User: The target is a YjbQ family protein from Oscillospiraceae.

Target sequence: MLYKKTLETSCRFDVVVISDFVKEAVAQSGVQEGICVVQIPHSTAGICSTTGYPDVRADLQEELERLVPSRIDFCHHESPYDAAGHIKTALFGSTLSLIISGGELVAGRSEDILLLEFDGPRTRNVIVRVMRDDG

Starting minibinder: SEAERLRFLQEESRLWREAKAEFPKHLGDPVKDRLFRAFFEKDRVFRRNARAFRRDPSPANRAAVERILAEMRAAVEEIR

The predicted pose of the binder on its target:
Amino acid sequence: MLYKKTLETSCRFDVVVISDFVKEAVAQSGVQEGICVVQIPHSTAGICSTTGYPDVRADLQEELERLVPSRIDFCHHESPYDAAGHIKTALFGSTLSLIISGGELVAGRSEDILLLEFDGPRTRNVIVRVMRDDG
Amino acid sequence: SEAERLRFLQEESRLWREAKAEFPKHLGDPVKDRLFRAFFEKDRVFRRNARAFRRDPSPANRAAVERILAEMRAAVEEIR
């Protein structure tokens, strides 16, 4: 089962909570035991799971800028403005695999699913695949 | 305020995108190359000043963010 959403990011570096969409997809699937894969199909955006409180997201936003600072001398010379974003995407990855048990995502109490923007503002796609256990 | 911080970040994002759009038009131009390098350095200053403003939104820190944004706007116009 496949679920898709688009969203708008607000800034060059942005951290957007997407937990509700993923939970809605799992609920709509009716899957009780299985796997959920979340994919951000973009070369300048990533995904992670951690606490999504506003102050944590602001800290992430600041640290995402610092992790691989933009430099004009990257070898991606036709587009040095987004070269650091490609590297950050490689470091964080663009997919997240989650466990479904009892019809819900297995997650910590404060755990959120976060889209990480490295070259915004942009329209970004979120793709969720839900797969039921075979047994 | 968080709204004010967001406005600063959105303005930087706009200026970054404008400079990005100009860059391929000036490949191989040593005068413009120096201007693009200076713009990247101003953006680093913006990031530092925005972090300071988030931690302490005093009038002085607000002015520092506004000042660097004005410099970035002027730099983009010079690049054009």
């Amino acid at each position: 089962m496949l679920y898709k959403k688009t969203l708008e990011t607000s800034c060059r570096f942005d951290v957007v909570v997407i937990s509700d969409f993923v939970k809605e997809a799992v609920a709509q699937s009716g899957v009780q035991e299985g796997i959920c894969v979340v994919q951000i199909p973009h070369s300048t955006a990533g995904i992670c799971s951690t606490t999504g409180y506003p102050d944590v997201r602001a800290d992430l936003q600041e640290e995402l800028e610092r992790l691989v600072p933009s430099r004009i001398d990257f070898c991606h010379h036709e587009s040095p403005y987004d070269a650091a974003g490609h590297i950050k995407t490689a470091l964080f990855g663009s997919t997240l695999s989650l466990i479904i048990s009892g019809g819900e995502l297995v997650a910590g109490r404060s755990e959120d699913i976060l889209l990480l923007e490295f070259d915004g503002p942009r329209t970004r796609n979120v793709i969720v695949r839900v797969m039921r256990d075979d047994g | 305020s968080e709204a004010e911080r967001l406005r600063f970040l959105q303005e930087e994002s706009r200026l970054w995108r404008e400079a990005k759009a100009e860059f391929p038009k000036h490949l191989g131009d040593p005068v413009k190359d120096r201007l693009f390098r200076a713009f990247f350095e101003k953006d680093r200053v913006f990031r530092r000043n925005a972090r300071a403003f988030r931690r302490d939104p005093s009038p002085a820190n607000r002015a520092a963010v506004e000042r660097i944004l004005a410099e970035m706007r002027a730099a983009v116009e010079e690049i054009r």

All structures and binding outcomes here are computational predictions, and none has been measured. What does the binder replacement E12R do in the first round?

Advisor: Predicted binding is far weaker. E12, in the binder's first helix, forms a salt bridge with the target's R12. Arginine puts a positive charge opposite another, a likely source of repulsion, and the variant has no reliably modelled pose. The starting design remains the current lead.

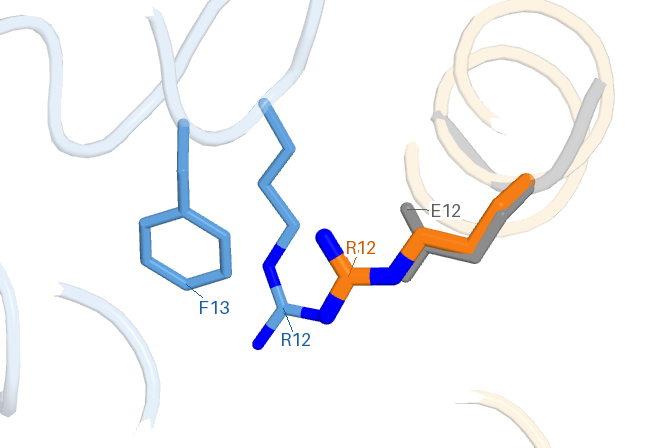
E12R, overlaid on the earlier pose near target R12 and F13, with the old side chain gray, the new one orange and target residues blue. Only one of the repeated predictions is pictured each time, with dashes for its possible hydrogen bonds; the discussion ignores those that don't recur across predictions.

User: What about K20L, in the same helix?

Advisor: It ranks worse and is dropped. Lysine lies against target Y81 and forms salt bridges with D82 and D119, despite the positive R122 nearby. Leucine keeps only the Y81 contact, and binder A19 and F39 lose touch with that ring. Both losses may contribute.

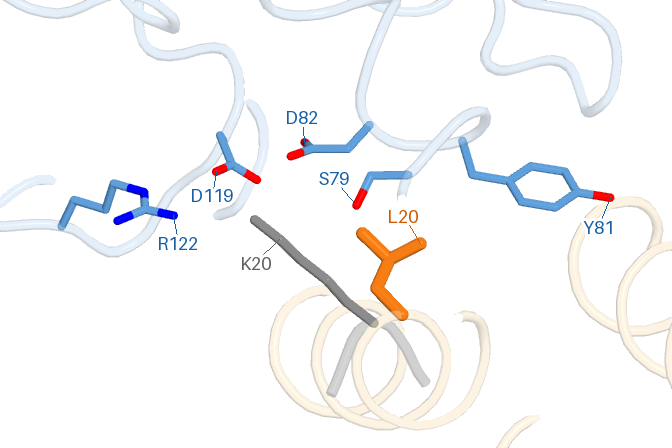
K20L beside target Y81, D82, D119 and R122.

User: And R54E, in the second helix?

Advisor: This replacement is expected to hurt, so R54 stays. The arginine rests against target A58 and E62 and pairs with the charges of D59 and E62. Glutamate only grazes A58, and its negative charge probably suits this acidic helix poorly.

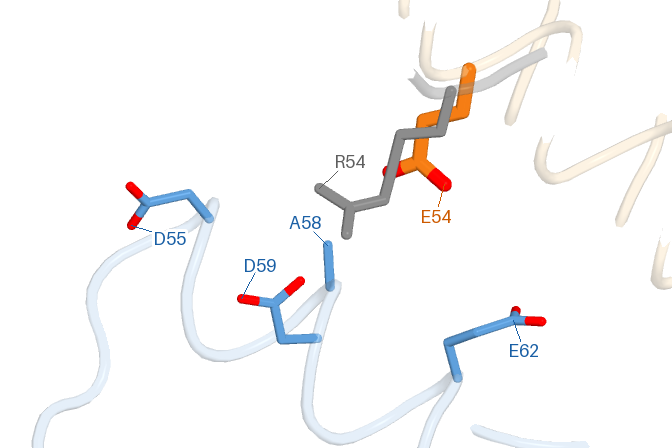
R54E facing target A58, D59 and E62.

User: How does F40D fare?

Advisor: It ranks about the same and is not adopted. F40, in the second helix, nestles among target S70, R71, I72 and Y81. Aspartate trades that packing for a hydrogen bond to Y81, while binder F36 reaches I72, which may compensate.

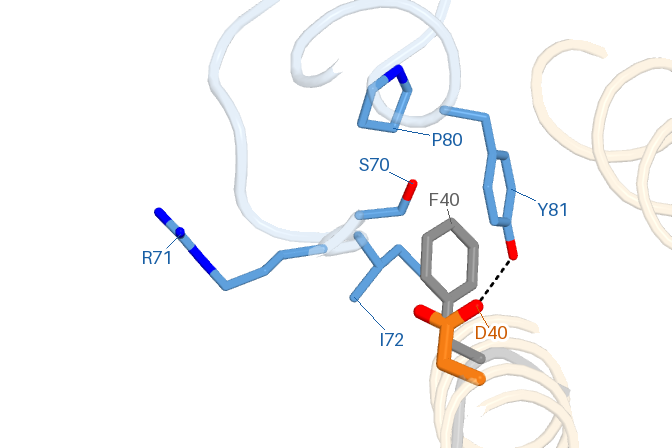
F40D among target S70, R71, I72 and Y81.

User: What happens with R51K?

Advisor: Predicted binding is essentially unchanged, and R51 stays. In this second-helix position, lysine keeps the contact with target E62, shifts the salt bridge from E65 to E63, and remains near the positive R66. Either basic residue seems able to find an acidic partner.

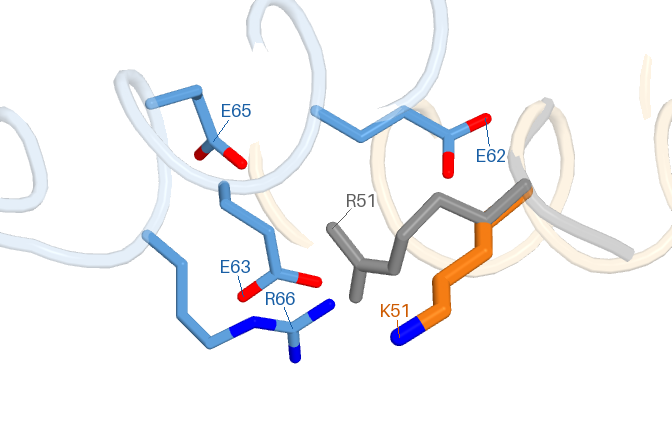
R51K near target E62, E63, E65 and R66.

User: What does E12L do?

Advisor: The variant is expected to be a far weaker binder and is discarded. Leucine cannot form the salt bridge with target R12, and no dependable pose emerges. Since leucine is neutral, losing the partner for R12 appears costly even without added repulsion.

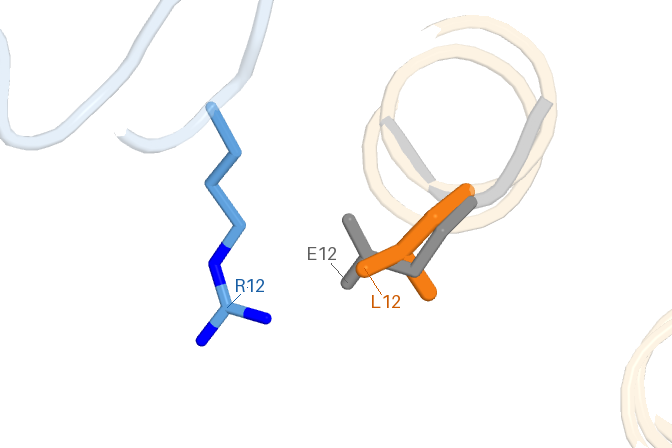
E12L, overlaid on the earlier pose beside target R12.

User: And E12Y?

Advisor: It ranks worse, so E12 is retained. Tyrosine lies along target R12 and hydrogen-bonds to it, while binder L9 loses contact with target C11. That polar interaction may explain why tyrosine costs less than leucine, though it apparently cannot match the charge pair.

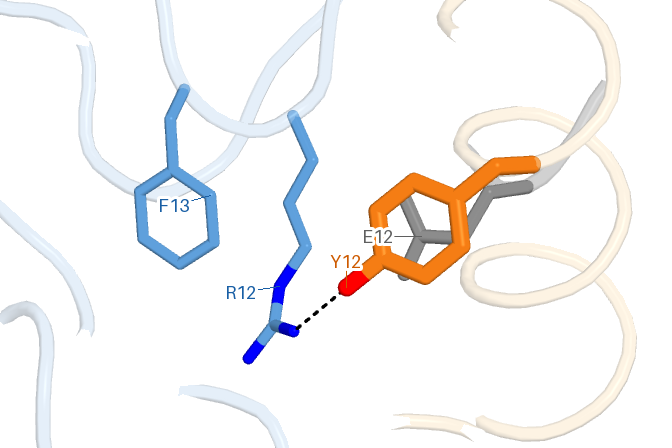
E12Y next to target R12 and F13.

User: What comes of F40N?

Advisor: It is expected to make little difference and is set aside. Like aspartate, asparagine exchanges the ring's packing for a hydrogen bond to target Y81. Binder D33 and F36 pick up target I72, suggesting again that neighbors can cover for the ring.

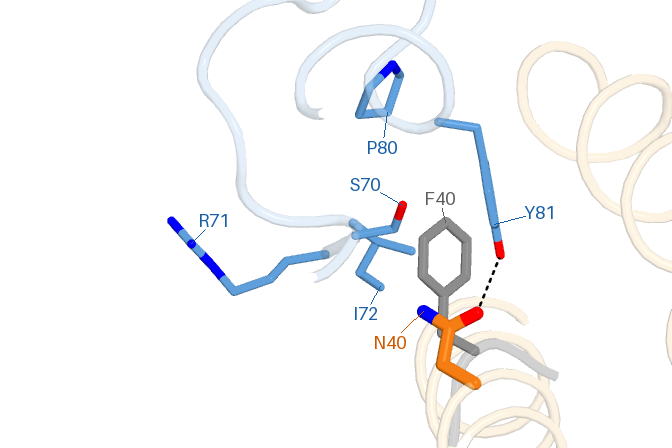
F40N among target S70, R71, I72 and Y81.

User: How about R47Q, also in the second helix?

Advisor: Predicted binding is stronger, and this becomes the current lead. R47 touches target F13 and E65 but sits close to the positive R12. Glutamine keeps the E65 contact and gives up F13. The likely benefit is less repulsion beside R12, which binder E12 and D43 both engage.

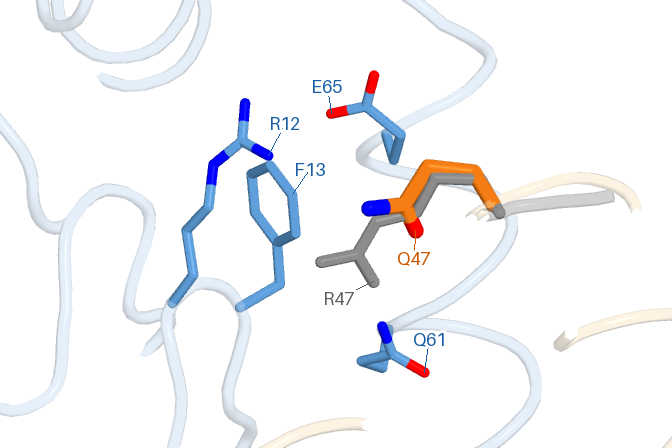
R47Q near target R12, F13 and E65.

User: With Q47 in place, what does R17Q do?

Advisor: The ranking hardly moves, so R17 stays. This first-helix arginine contacts target P121 and hydrogen-bonds to its backbone, close to the positive R122. Glutamine bonds instead to D119 and the G120 backbone. Removing a like charge brings no clear gain here.

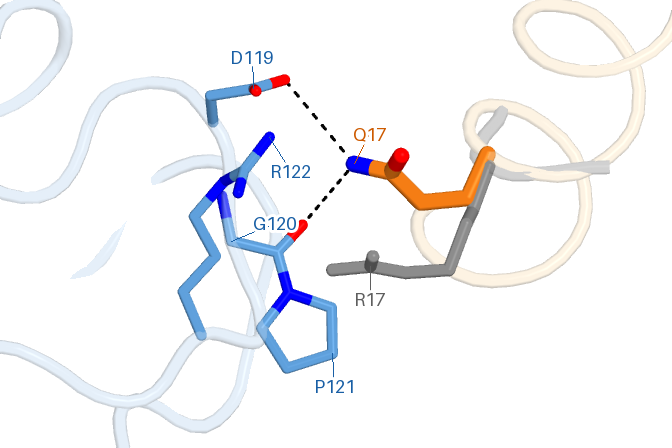
R17Q along target D119, G120, P121 and R122.

User: And F36W?

Advisor: It ranks level with the current lead and is not kept. F36, in the second helix, touches target Y81, and the larger tryptophan also reaches I72. Binder R17 meanwhile loses its hydrogen bond to the target's P121 backbone, possibly offsetting the added contact.

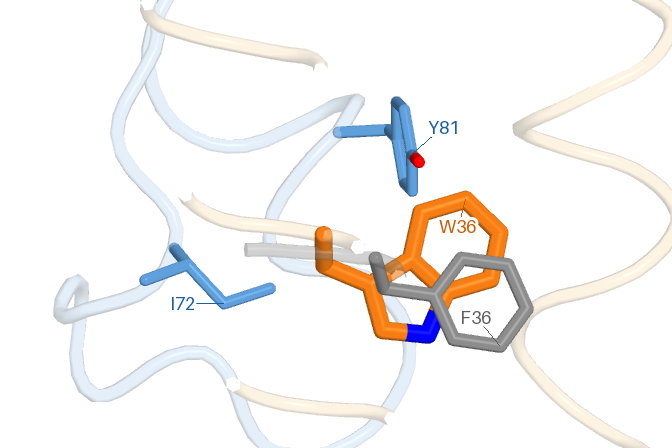
W36 from the F36W replacement, beside target I72 and Y81.

User: What is the effect of S13V?

Advisor: It is expected to hurt badly and is dropped. S13, in the first helix, fits against target C11 and R12 and hydrogen-bonds to the R12 backbone. Valine touches R12 and P121 but loses C11 and the hydrogen bond. This spot probably needs serine's hydroxyl, its small size, or both.

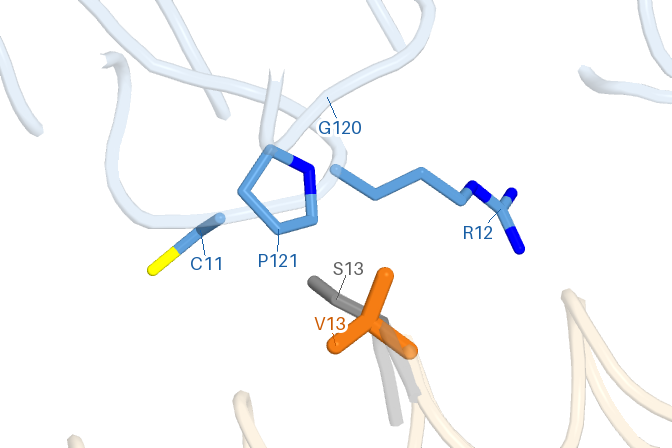
S13V between target C11, R12 and P121.

User: How does F40Y compare?

Advisor: Predicted binding is about the same, and F40 stays. In the current lead, phenylalanine touches target S70, R71, I72, P80 and Y81. Tyrosine keeps all but P80, and its hydroxyl finds no hydrogen-bond partner on the target.

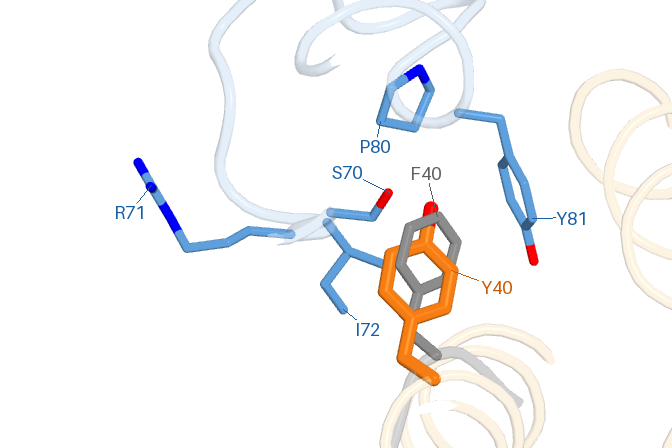
F40Y among target S70, R71, I72, P80 and Y81.

User: What about K20Y?

Advisor: It ranks about the same and is not carried forward. Tyrosine loses the salt bridges to target D82 and D119 but lies against both P80 and Y81, while binder R17 gains hydrogen bonds to the target's D119 and G120 backbone. These additions may offset a loss that leucine could not.

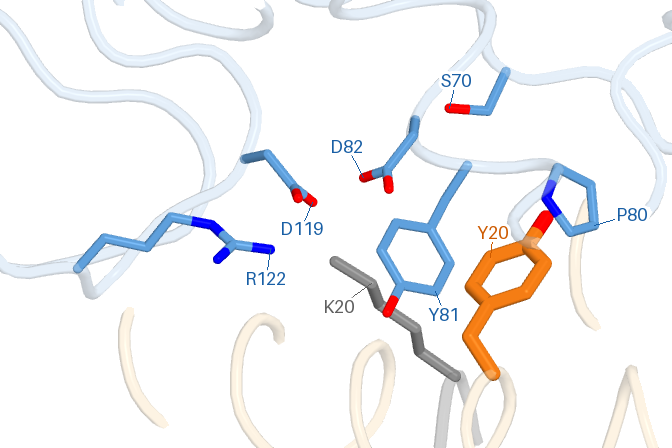
K20Y beside target P80, Y81, D82 and D119.

User: What does F40D do on the current lead?

Advisor: Again it is expected neither to help nor to hurt, and F40 remains. Aspartate gives up the ring's broad packing but still touches target Y81, hydrogen-bonding to it and to the I72 backbone. Binder F23 and F36 also reach I72, so polar bonds and neighboring rings may fill in.

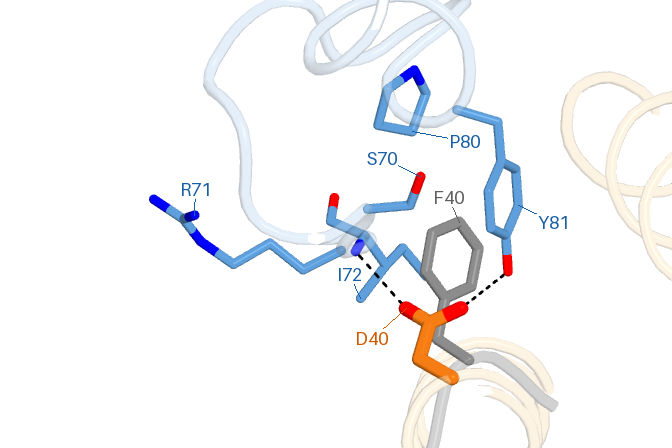
F40D on the Q47 design, near target I72, P80 and Y81.

User: And F23Y, in the first helix?

Advisor: Predicted binding holds steady, so F23 stays. Both rings rest against target E78, P80 and Y81. Tyrosine adds a hydrogen bond to the H77 backbone, but such a bond may only replace one with water.

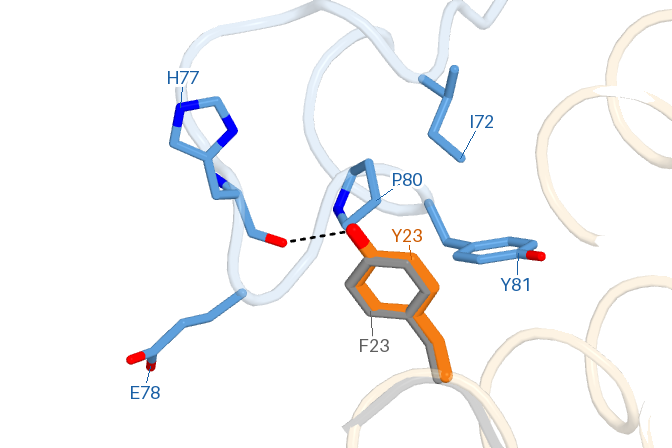
F23Y near target H77, E78, P80 and Y81.

User: How does F36T fare?

Advisor: It is expected to be a stronger binder and becomes the current lead, carrying Q47 with it. Threonine keeps phenylalanine's contact with target Y81 and adds I72. Tryptophan reached both without a gain, so contacts alone do not explain this. A smaller side chain may simply fit more easily.

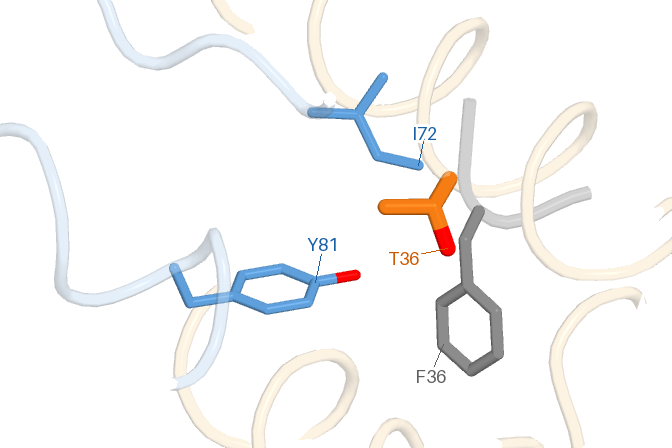
F36T beside target I72 and Y81.

User: On that design, what does K20I do?

Advisor: Predicted binding is weaker, and K20 is retained. Like leucine, isoleucine touches only target Y81 and forfeits the salt bridges to D82 and D119. Binder A19 and F39 again lose Y81. Neither aliphatic residue reaches target P80 as tyrosine does, which may explain the difference.

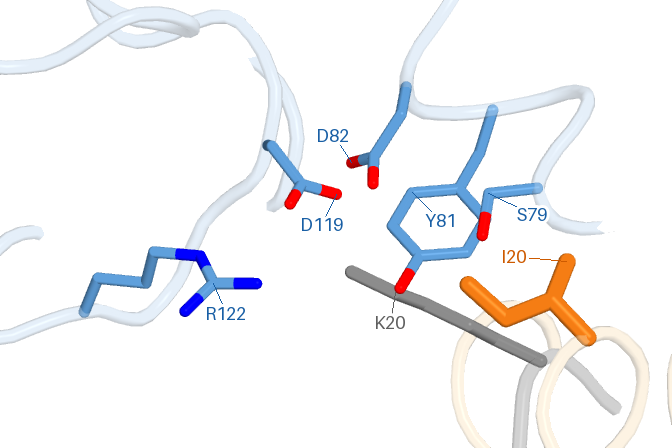
K20I beside target Y81, D82, D119 and R122.

User: And Q10L?

Advisor: It ranks much the same and is not adopted. Q10, in the first helix, only brushes target S10 and C11. Leucine settles against C11, but binder T36 loses target I72 and binder R44 loses its hydrogen bond to the target's S70 backbone, perhaps cancelling any gain.

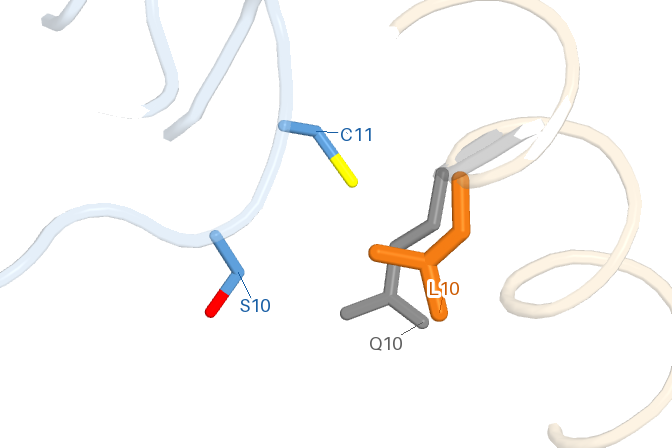
Q10L next to target S10 and C11.

User: Which design is best overall, and what does this target want?

Advisor: The best is F36T/R47Q, which ranks better than the start and has a confidently predicted interface.

Final sequence: SEAERLRFLQEESRLWREAKAEFPKHLGDPVKDRLTRAFFEKDRVFQRNARAFRRDPSPANRAAVERILAEMRAAVEEIR

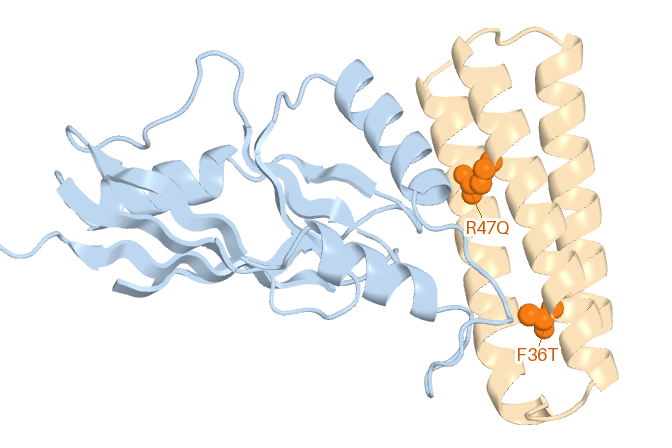
The final complex, with the target pale blue, the binder pale orange and the side chains changed from the start as orange spheres.

Around target R12, the predictions favor glutamate at binder position 12, serine at 13 and neutral glutamine at 47, with D43 supplying another salt bridge. On the target's acidic helix, they favor arginine over glutamate at binder position 54 and accept either arginine or lysine at 51.

Target I72, P80 and Y81 offer a packing surface, met by binder residues including W16, F23 and F40, although W16 is untested. Here the predictions favor threonine over a large ring at 36 and tolerate aromatic or small polar residues at 40. Position 20 does best with lysine reaching target D82 and D119, or tyrosine covering P80 and Y81.

The predictions argue against extra positive charge beside target R12, losing the acid at binder position 12, valine at 13, leucine or isoleucine at 20, and a negative charge at 54.